The target is a tetratricopeptide repeat-containing protein from Enterobacterales.

Target sequence: MKKKIDTLREYAMNEDWHTAIKLAASFPRLGNEKIAITRAKEALVRPDFQIQLGRNPDLLLAEGIKALRNKYSF

Starting nanobody, numbered sequentially along the chain: QVQLQESGGGLVQPGGSLRLSCIASGRTSSISFMGWFRQVPGKERTFVSGIRFSENGIYYVNSVKGRFTISRDRAKNTVYLQMNSLKPEDTAVYYCAAIDGRTQDEYWGQGTQVTVSS

Predicted starting complex, target first:
């Protein structure tokens, strides 16, 4: 049986950050990285909405990926 | 490893124009995005306009569409923001930002003041 964290690591190893972010956003305990990872997922699924809020989807995604790398040591 | 230098800010009357420039230098080969944000004292920085390099995607916040034009000189690693029909609400410090697509590092300039006042 494959654990969710092993699946996440595989996506990160393949540099499939969009899928990694979407998977990680579903985790129940993201700690200090929760906001960055959640906003990155929202930037992927609703980029125009983020722009209406005065945010930039590319910046949000970059920050979420960096948070993911830091949290799980990718 | 990337330095951004803004220029072109200043004082202008309502209805006037300014052109901001941002030159990127250093290790620029992996930059995937450059754009402009603005900040009024006491408030969060907000997105104005940007260019996603891989897709030539150009984006504007609704409040500046039709008035501001972003463009890029690829040979000079420079982005420009032509700001026309300026309003007092556009008064802010304008920051250039860049993202390294490989490392996800963010780089920011020092900011340039734009003041629109009668």
């Amino acid at each position: 049986m494959k654990k969710k964290i092993d699946t996440l690591r595989e996506y990160a190893m393949n540099e499939d950050w969009h899928t990694a972010i979407k998977l990680a956003a579903s985790f129940p305990r993201l700690g200090n990285e929760k906001i960055a990872i959640t906003r990155a997922k929202e930037a992927l699924v609703r980029p125009d909405f983020q722009i209406q809020l005065g945010r930039n989807p590319d910046l949000l995604l970059a920050e979420g990926i960096k948070a993911l790398r830091n949290k799980y040591s990718f | 490893q990337v330095q951004l230098q803004e220029s072109g800010g200043g004082l202008v009357q309502p209805g006037g124009s300014l052109r901001l420039s941002c030159i990127a230098s250093g290790r620029t080969s992996s930059i995937s995005f450059m754009g402009w944000f603005r900040q009024v004292p006491g408030k969060e920085r907000t997105f104005v306009s940007g260019i996603r390099f891989s897709e030539n995607g150009i984006y504007y916040v609704n409040s500046v569409k039709g008035r501001f034009t972003i463009s890029r000189d690829r040979a000079k690693n420079t982005v420009y923001l032509q700001m026309n029909s300026l309003k007092p609400e556009d008064t802010a410090v304008y920051y250039c930002a860049a993202i390294d697509g490989r490392t996800q590092d963010e780089y920011w300039g020092q900011g340039t003041q734009v003041t629109v006042s009668s």

All structures and binding outcomes described here come from computation, and none has been measured.

## Variant 1: F33D and E106T

Together, F33D in CDR1 and E106T in CDR3 are predicted to be severely damaging. In the starting design, the first incumbent, F33 rests against target N56 and D58, while E106 touches target L59 and E63. The variant cannot be placed reliably on the target. An aspartate beside target D58 may be repelled, but the two mutations are not separated here.

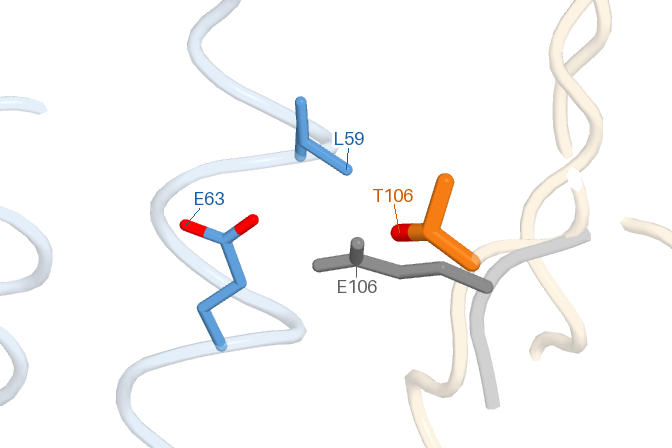
E106T is shown near target L59 and E63, with the variant overlaid on the earlier pose (old side chain gray, new orange, target blue). Each close-up shows one of several predicted models, with close polar atoms joined by dashes; the text counts only contacts that most of the models share.

## Variant 2: F33P

F33P alone is predicted to be highly damaging. The aromatic ring that covers target N56 and D58 is gone, and no dependable binding mode emerges. Proline offers less surface and constrains the backbone, either of which could be responsible.

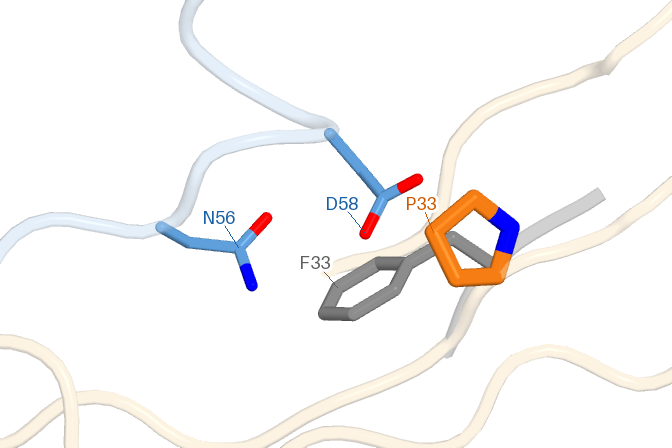
F33P is overlaid on the earlier pose beside target N56 and D58.

## Variant 3: I99F

The CDR3 mutation I99F is predicted to be strongly damaging. Binder I99 sits against D58, L59 and A62 on a target helix, whereas the phenylalanine variant has no well-defined position. Both residues are hydrophobic, so the ring's size or shape is the likelier problem.

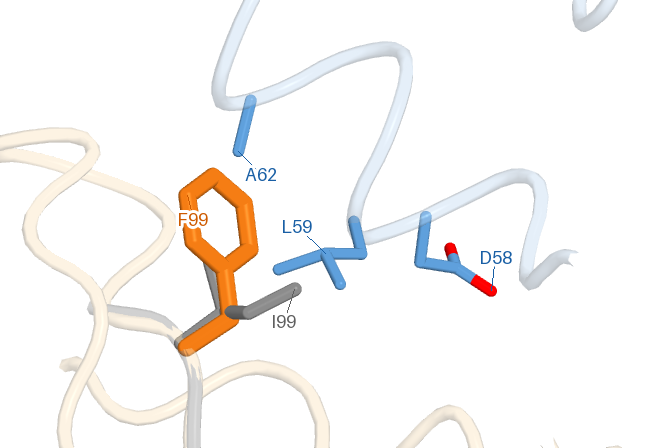
I99F is overlaid on the earlier pose with target D58, L59 and A62.

## Variant 4: F33L and Y59F

Combining F33L with Y59F in CDR2 is predicted to be severely damaging. The incumbent's F33 meets target N56 and D58, and its Y59 meets target I51. Although both replacements are conservative, the modelled complex becomes unreliable. Loss of the ring at 33, the hydroxyl at 59, or both could explain this.

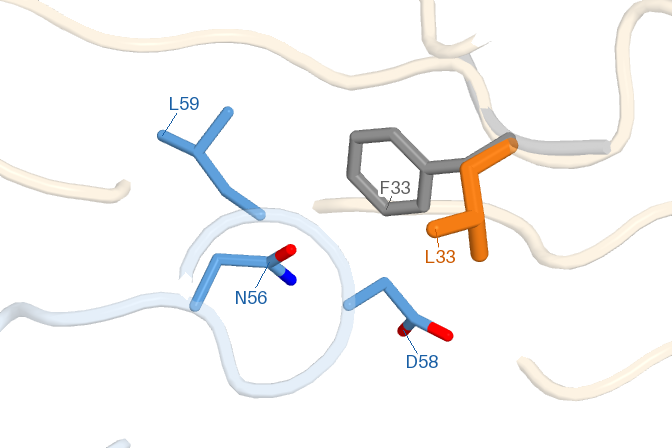
F33L is superimposed on the earlier pose near target N56, D58 and L59.

## Variant 5: I99E and D105L

The CDR3 pair I99E and D105L is predicted to be highly damaging. The first puts a negative charge where isoleucine contacts target D58, L59 and A62, and the second removes a salt bridge to target K66. No trustworthy arrangement results, and this variant cannot apportion the blame.

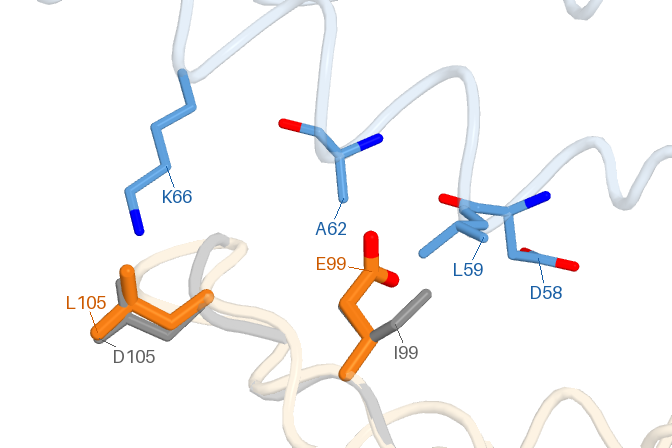
I99E and D105L are overlaid on the earlier pose with target D58, L59, A62 and K66.

## Variant 6: F33Y

F33Y is predicted to be damaging, though less so than the preceding variants. Instead of meeting target N56 and D58, the tyrosine lies against target Q52, L53 and G54 and hydrogen-bonds to the Q52 backbone. Binder E106 also loses contact with target E63. The added hydroxyl appears to favor a shifted pose whose new contacts do not repay those lost.

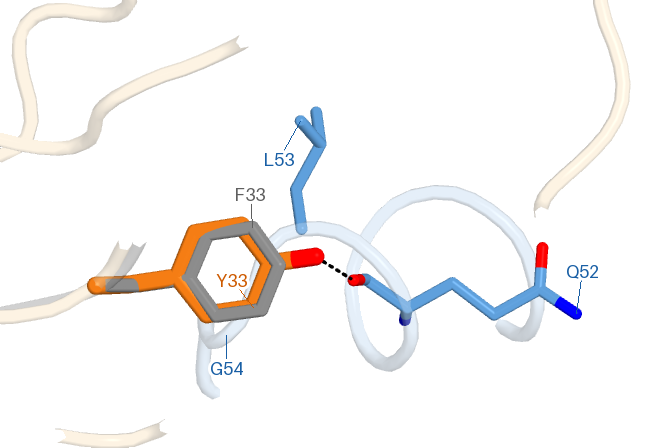
F33Y is shown with target Q52, L53 and G54, the old binder being overlaid on the new pose.

## Variant 7: G57I and I99L

G57I in CDR2 with I99L is predicted to be advantageous, and this variant becomes the incumbent. Binder position 57 makes no consistent target contact before or after, and L99 keeps the isoleucine's partners, target D58, L59 and A62. In the binder framework, F47 gains packing against target G54 while F37 loses target N56. Leucine may fit the helix better, or I57 may influence its own loop; neither mutation can be credited alone.

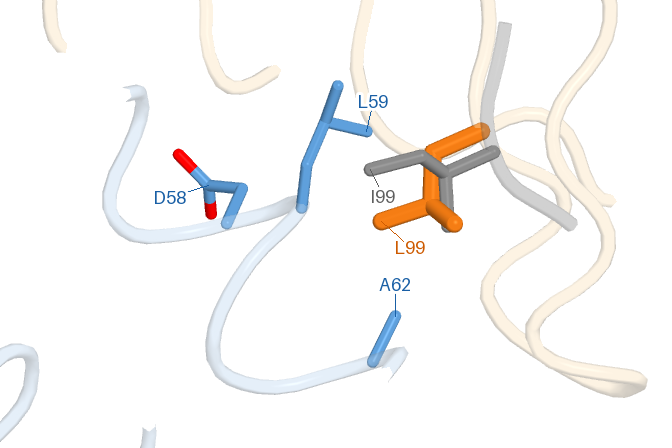
I99L is shown against target D58, L59 and A62.

## Variant 8: L99M

L99M is predicted to be strongly damaging. Methionine still reaches target D58, L59 and A62, but binder F47 loses its contact with target I51. The longer, unbranched side chain may disturb how the nanobody sits, although the contacts only partly explain so large an effect.

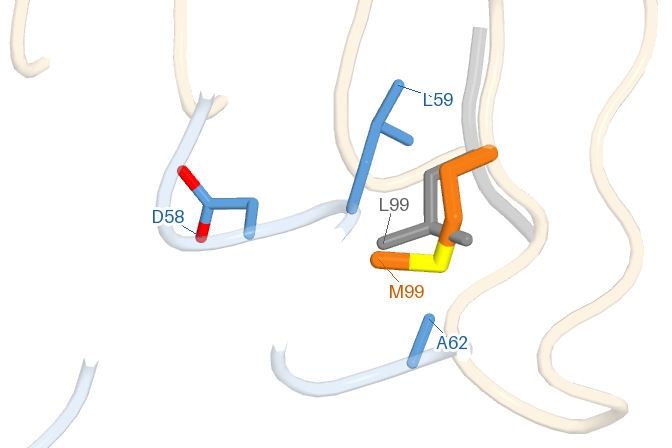
L99M is shown beside target D58, L59 and A62.

## Variant 9: F33I and R52Q

F33I together with R52Q in CDR2 is predicted to be severely damaging. In the incumbent, both positions converge on target D58, F33 through packing and R52 through packing and a salt bridge. With the ring and the positive charge both removed, the binder's placement is uncertain. Either loss could contribute.

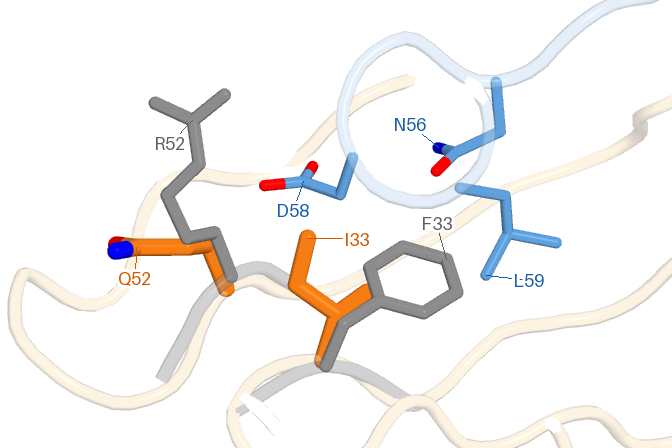
F33I and R52Q are overlaid on the earlier pose near target N56, D58 and L59.

## Variant 10: Q104L

The CDR3 mutation Q104L is predicted to be advantageous and is carried forward. The incumbent's glutamine lies along target A62, I65 and K66 and hydrogen-bonds to target R69. Leucine gives up that bond but keeps the packing, and probably suits this largely nonpolar patch better. Elsewhere, binder framework residue N62 gains packing and hydrogen bonds with target Q52, which may also help.

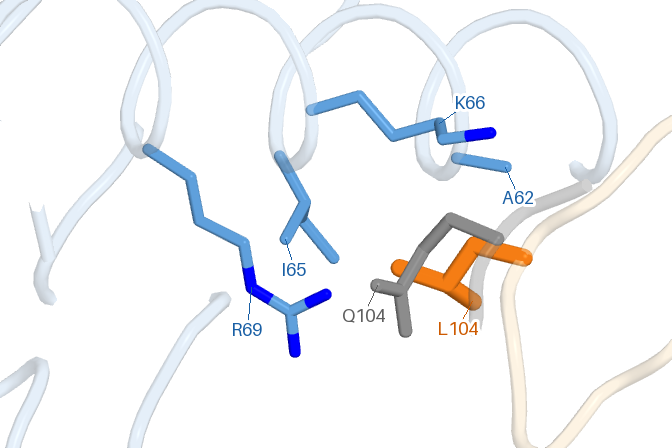
Q104L is shown with target A62, I65, K66 and R69.

## Variant 11: R52E

Reversing a binder charge with R52E is predicted to be highly damaging. The arginine's salt bridge to target D58 is no longer possible, and no credible pose is found. Two facing carboxylates would be expected to repel, which suggests that this pairing matters to the interface.

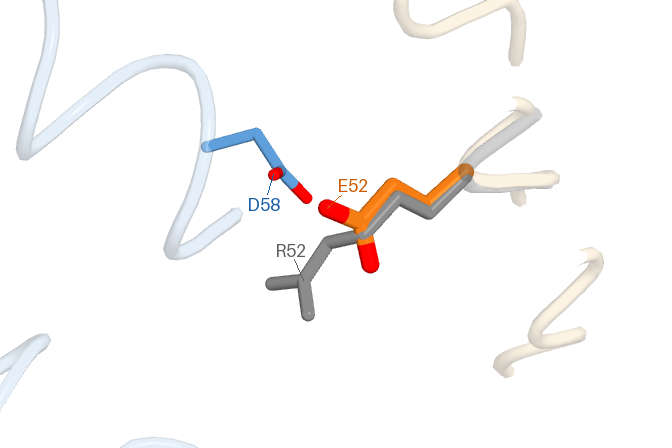
R52E is superimposed on the earlier pose next to target D58.

## Variant 12: E106N

E106N is predicted to be tolerated, with no clear gain, so the incumbent stays. Binder E106 touches target L59 and E63, bringing like charges close together. Asparagine hydrogen-bonds to E63 instead but gives up the packing, and these effects may roughly cancel.

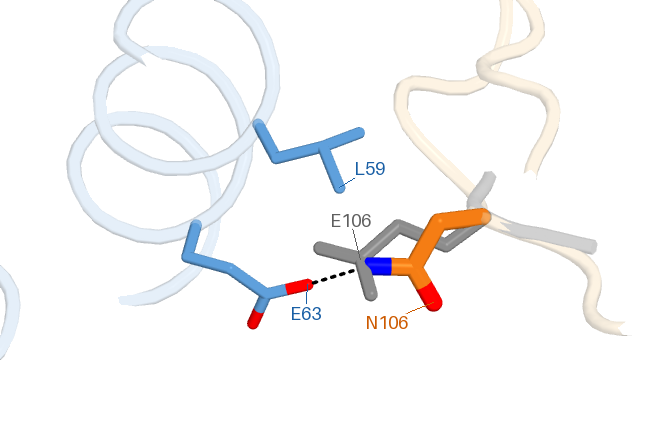
E106N is shown near target L59 and E63.

## Variant 13: F33V and R52K

The combination of F33V and R52K is predicted to be strongly damaging. Valine offers target N56 and D58 much less surface than phenylalanine, and lysine keeps the charge that pairs with D58 but changes its reach and geometry. The complex cannot be modelled with confidence. Because position 33 changes too, whether lysine alone would serve remains unknown.

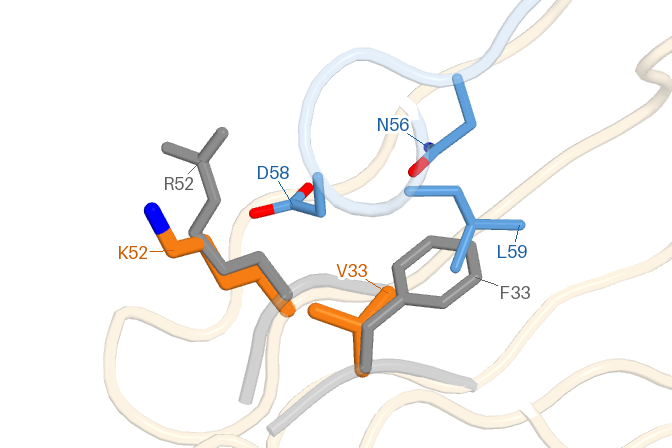
F33V and R52K are overlaid on the earlier pose with target N56, D58 and L59.

## Variant 14: D105T

D105T is predicted to be tolerated, leaving the incumbent in place. The salt bridge to target K66 disappears, and threonine finds no consistent partner. That bridge therefore seems to contribute little, which points toward I99E as the more probable liability in variant 5.

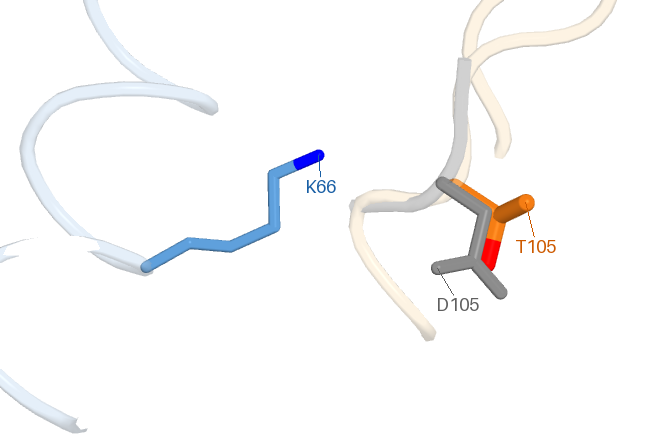
D105T is shown beside target K66.

## Variant 15: L99K

L99K is predicted to be severely damaging. The leucine's contacts with target D58, L59 and A62 give way to an ill-defined complex, even though acidic target residues lie nearby. As with the other substitutions here, the site appears to need a compact, branched hydrocarbon more than a complementary charge.

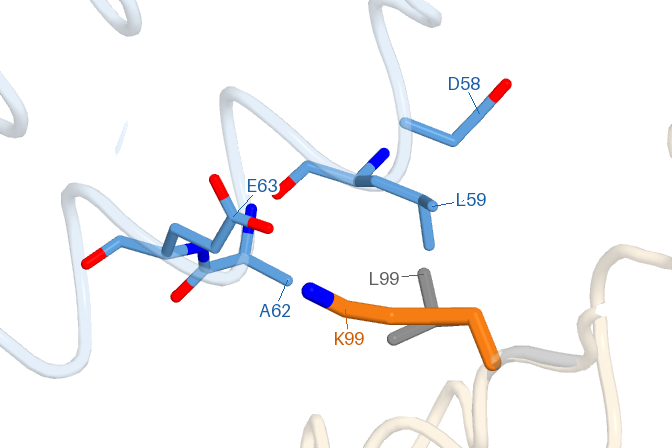
L99K is overlaid on the earlier pose among target D58, L59, A62 and E63.

## Variant 16: Y59M

Y59M is predicted to be advantageous and yields a new incumbent. Binder position 59 contacts target I51 both before and after the mutation. A flexible, nonpolar methionine may conform to the isoleucine better than a rigid ring, but the unchanged contact does not itself explain the gain.

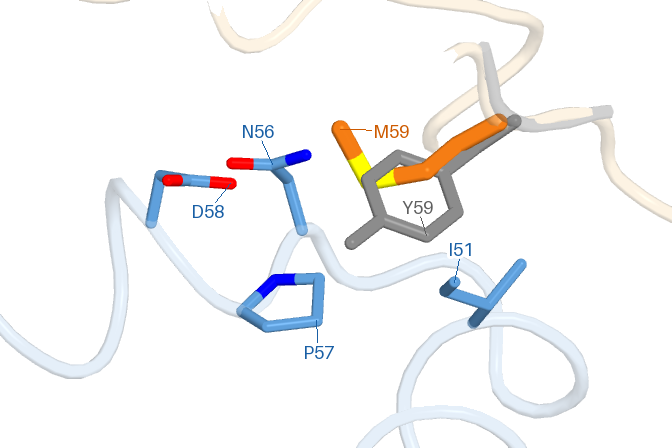
Y59M is shown with target I51, N56, P57 and D58.

## The final design

The best design overall carries G57I, Y59M, I99L and Q104L. It is predicted to bind far better than the starting nanobody, and its interface is modelled with confidence.

Final sequence: QVQLQESGGGLVQPGGSLRLSCIASGRTSSISFMGWFRQVPGKERTFVSGIRFSENIIMYVNSVKGRFTISRDRAKNTVYLQMNSLKPEDTAVYYCAALDGRTLDEYWGQGTQVTVSS

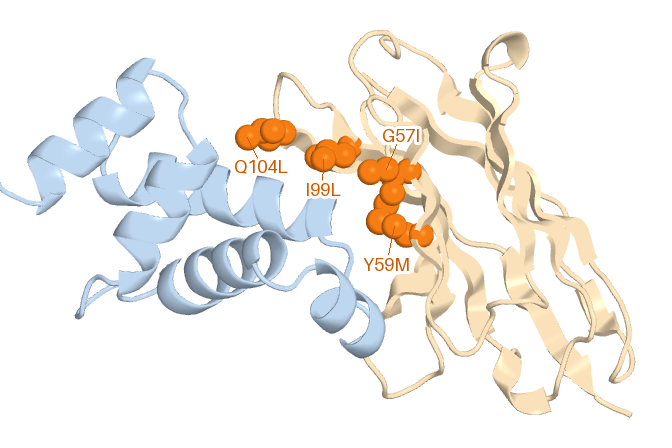
The final complex is shown with the target pale blue, the binder pale orange and the side chains that differ from the start as orange spheres.

## What the target wants from a binder

The predictions favor a closely fitted, mostly hydrophobic surface with a positive charge facing target D58. Binder F33 and R52 supply the ring and charge around target N56 and D58, and every variant altering either fares worse. Position 99 favors leucine or isoleucine against target D58, L59 and A62. Leucine is preferred at 104, along target A62, I65 and K66, and methionine at 59, against target I51.

The framework also contributes in the model, although it was not varied. Binder F37 and W108 contact target L59, F47 covers target I51 and the G54–N56 loop with a backbone hydrogen bond to G54, and N62 bonds to target Q52. Binder positions 105 and 106 appear more permissive, accepting threonine and asparagine respectively.

The predictions argue against replacing binder F33, even with tyrosine, against an acidic residue at 52, and against aromatic, long or charged side chains at 99.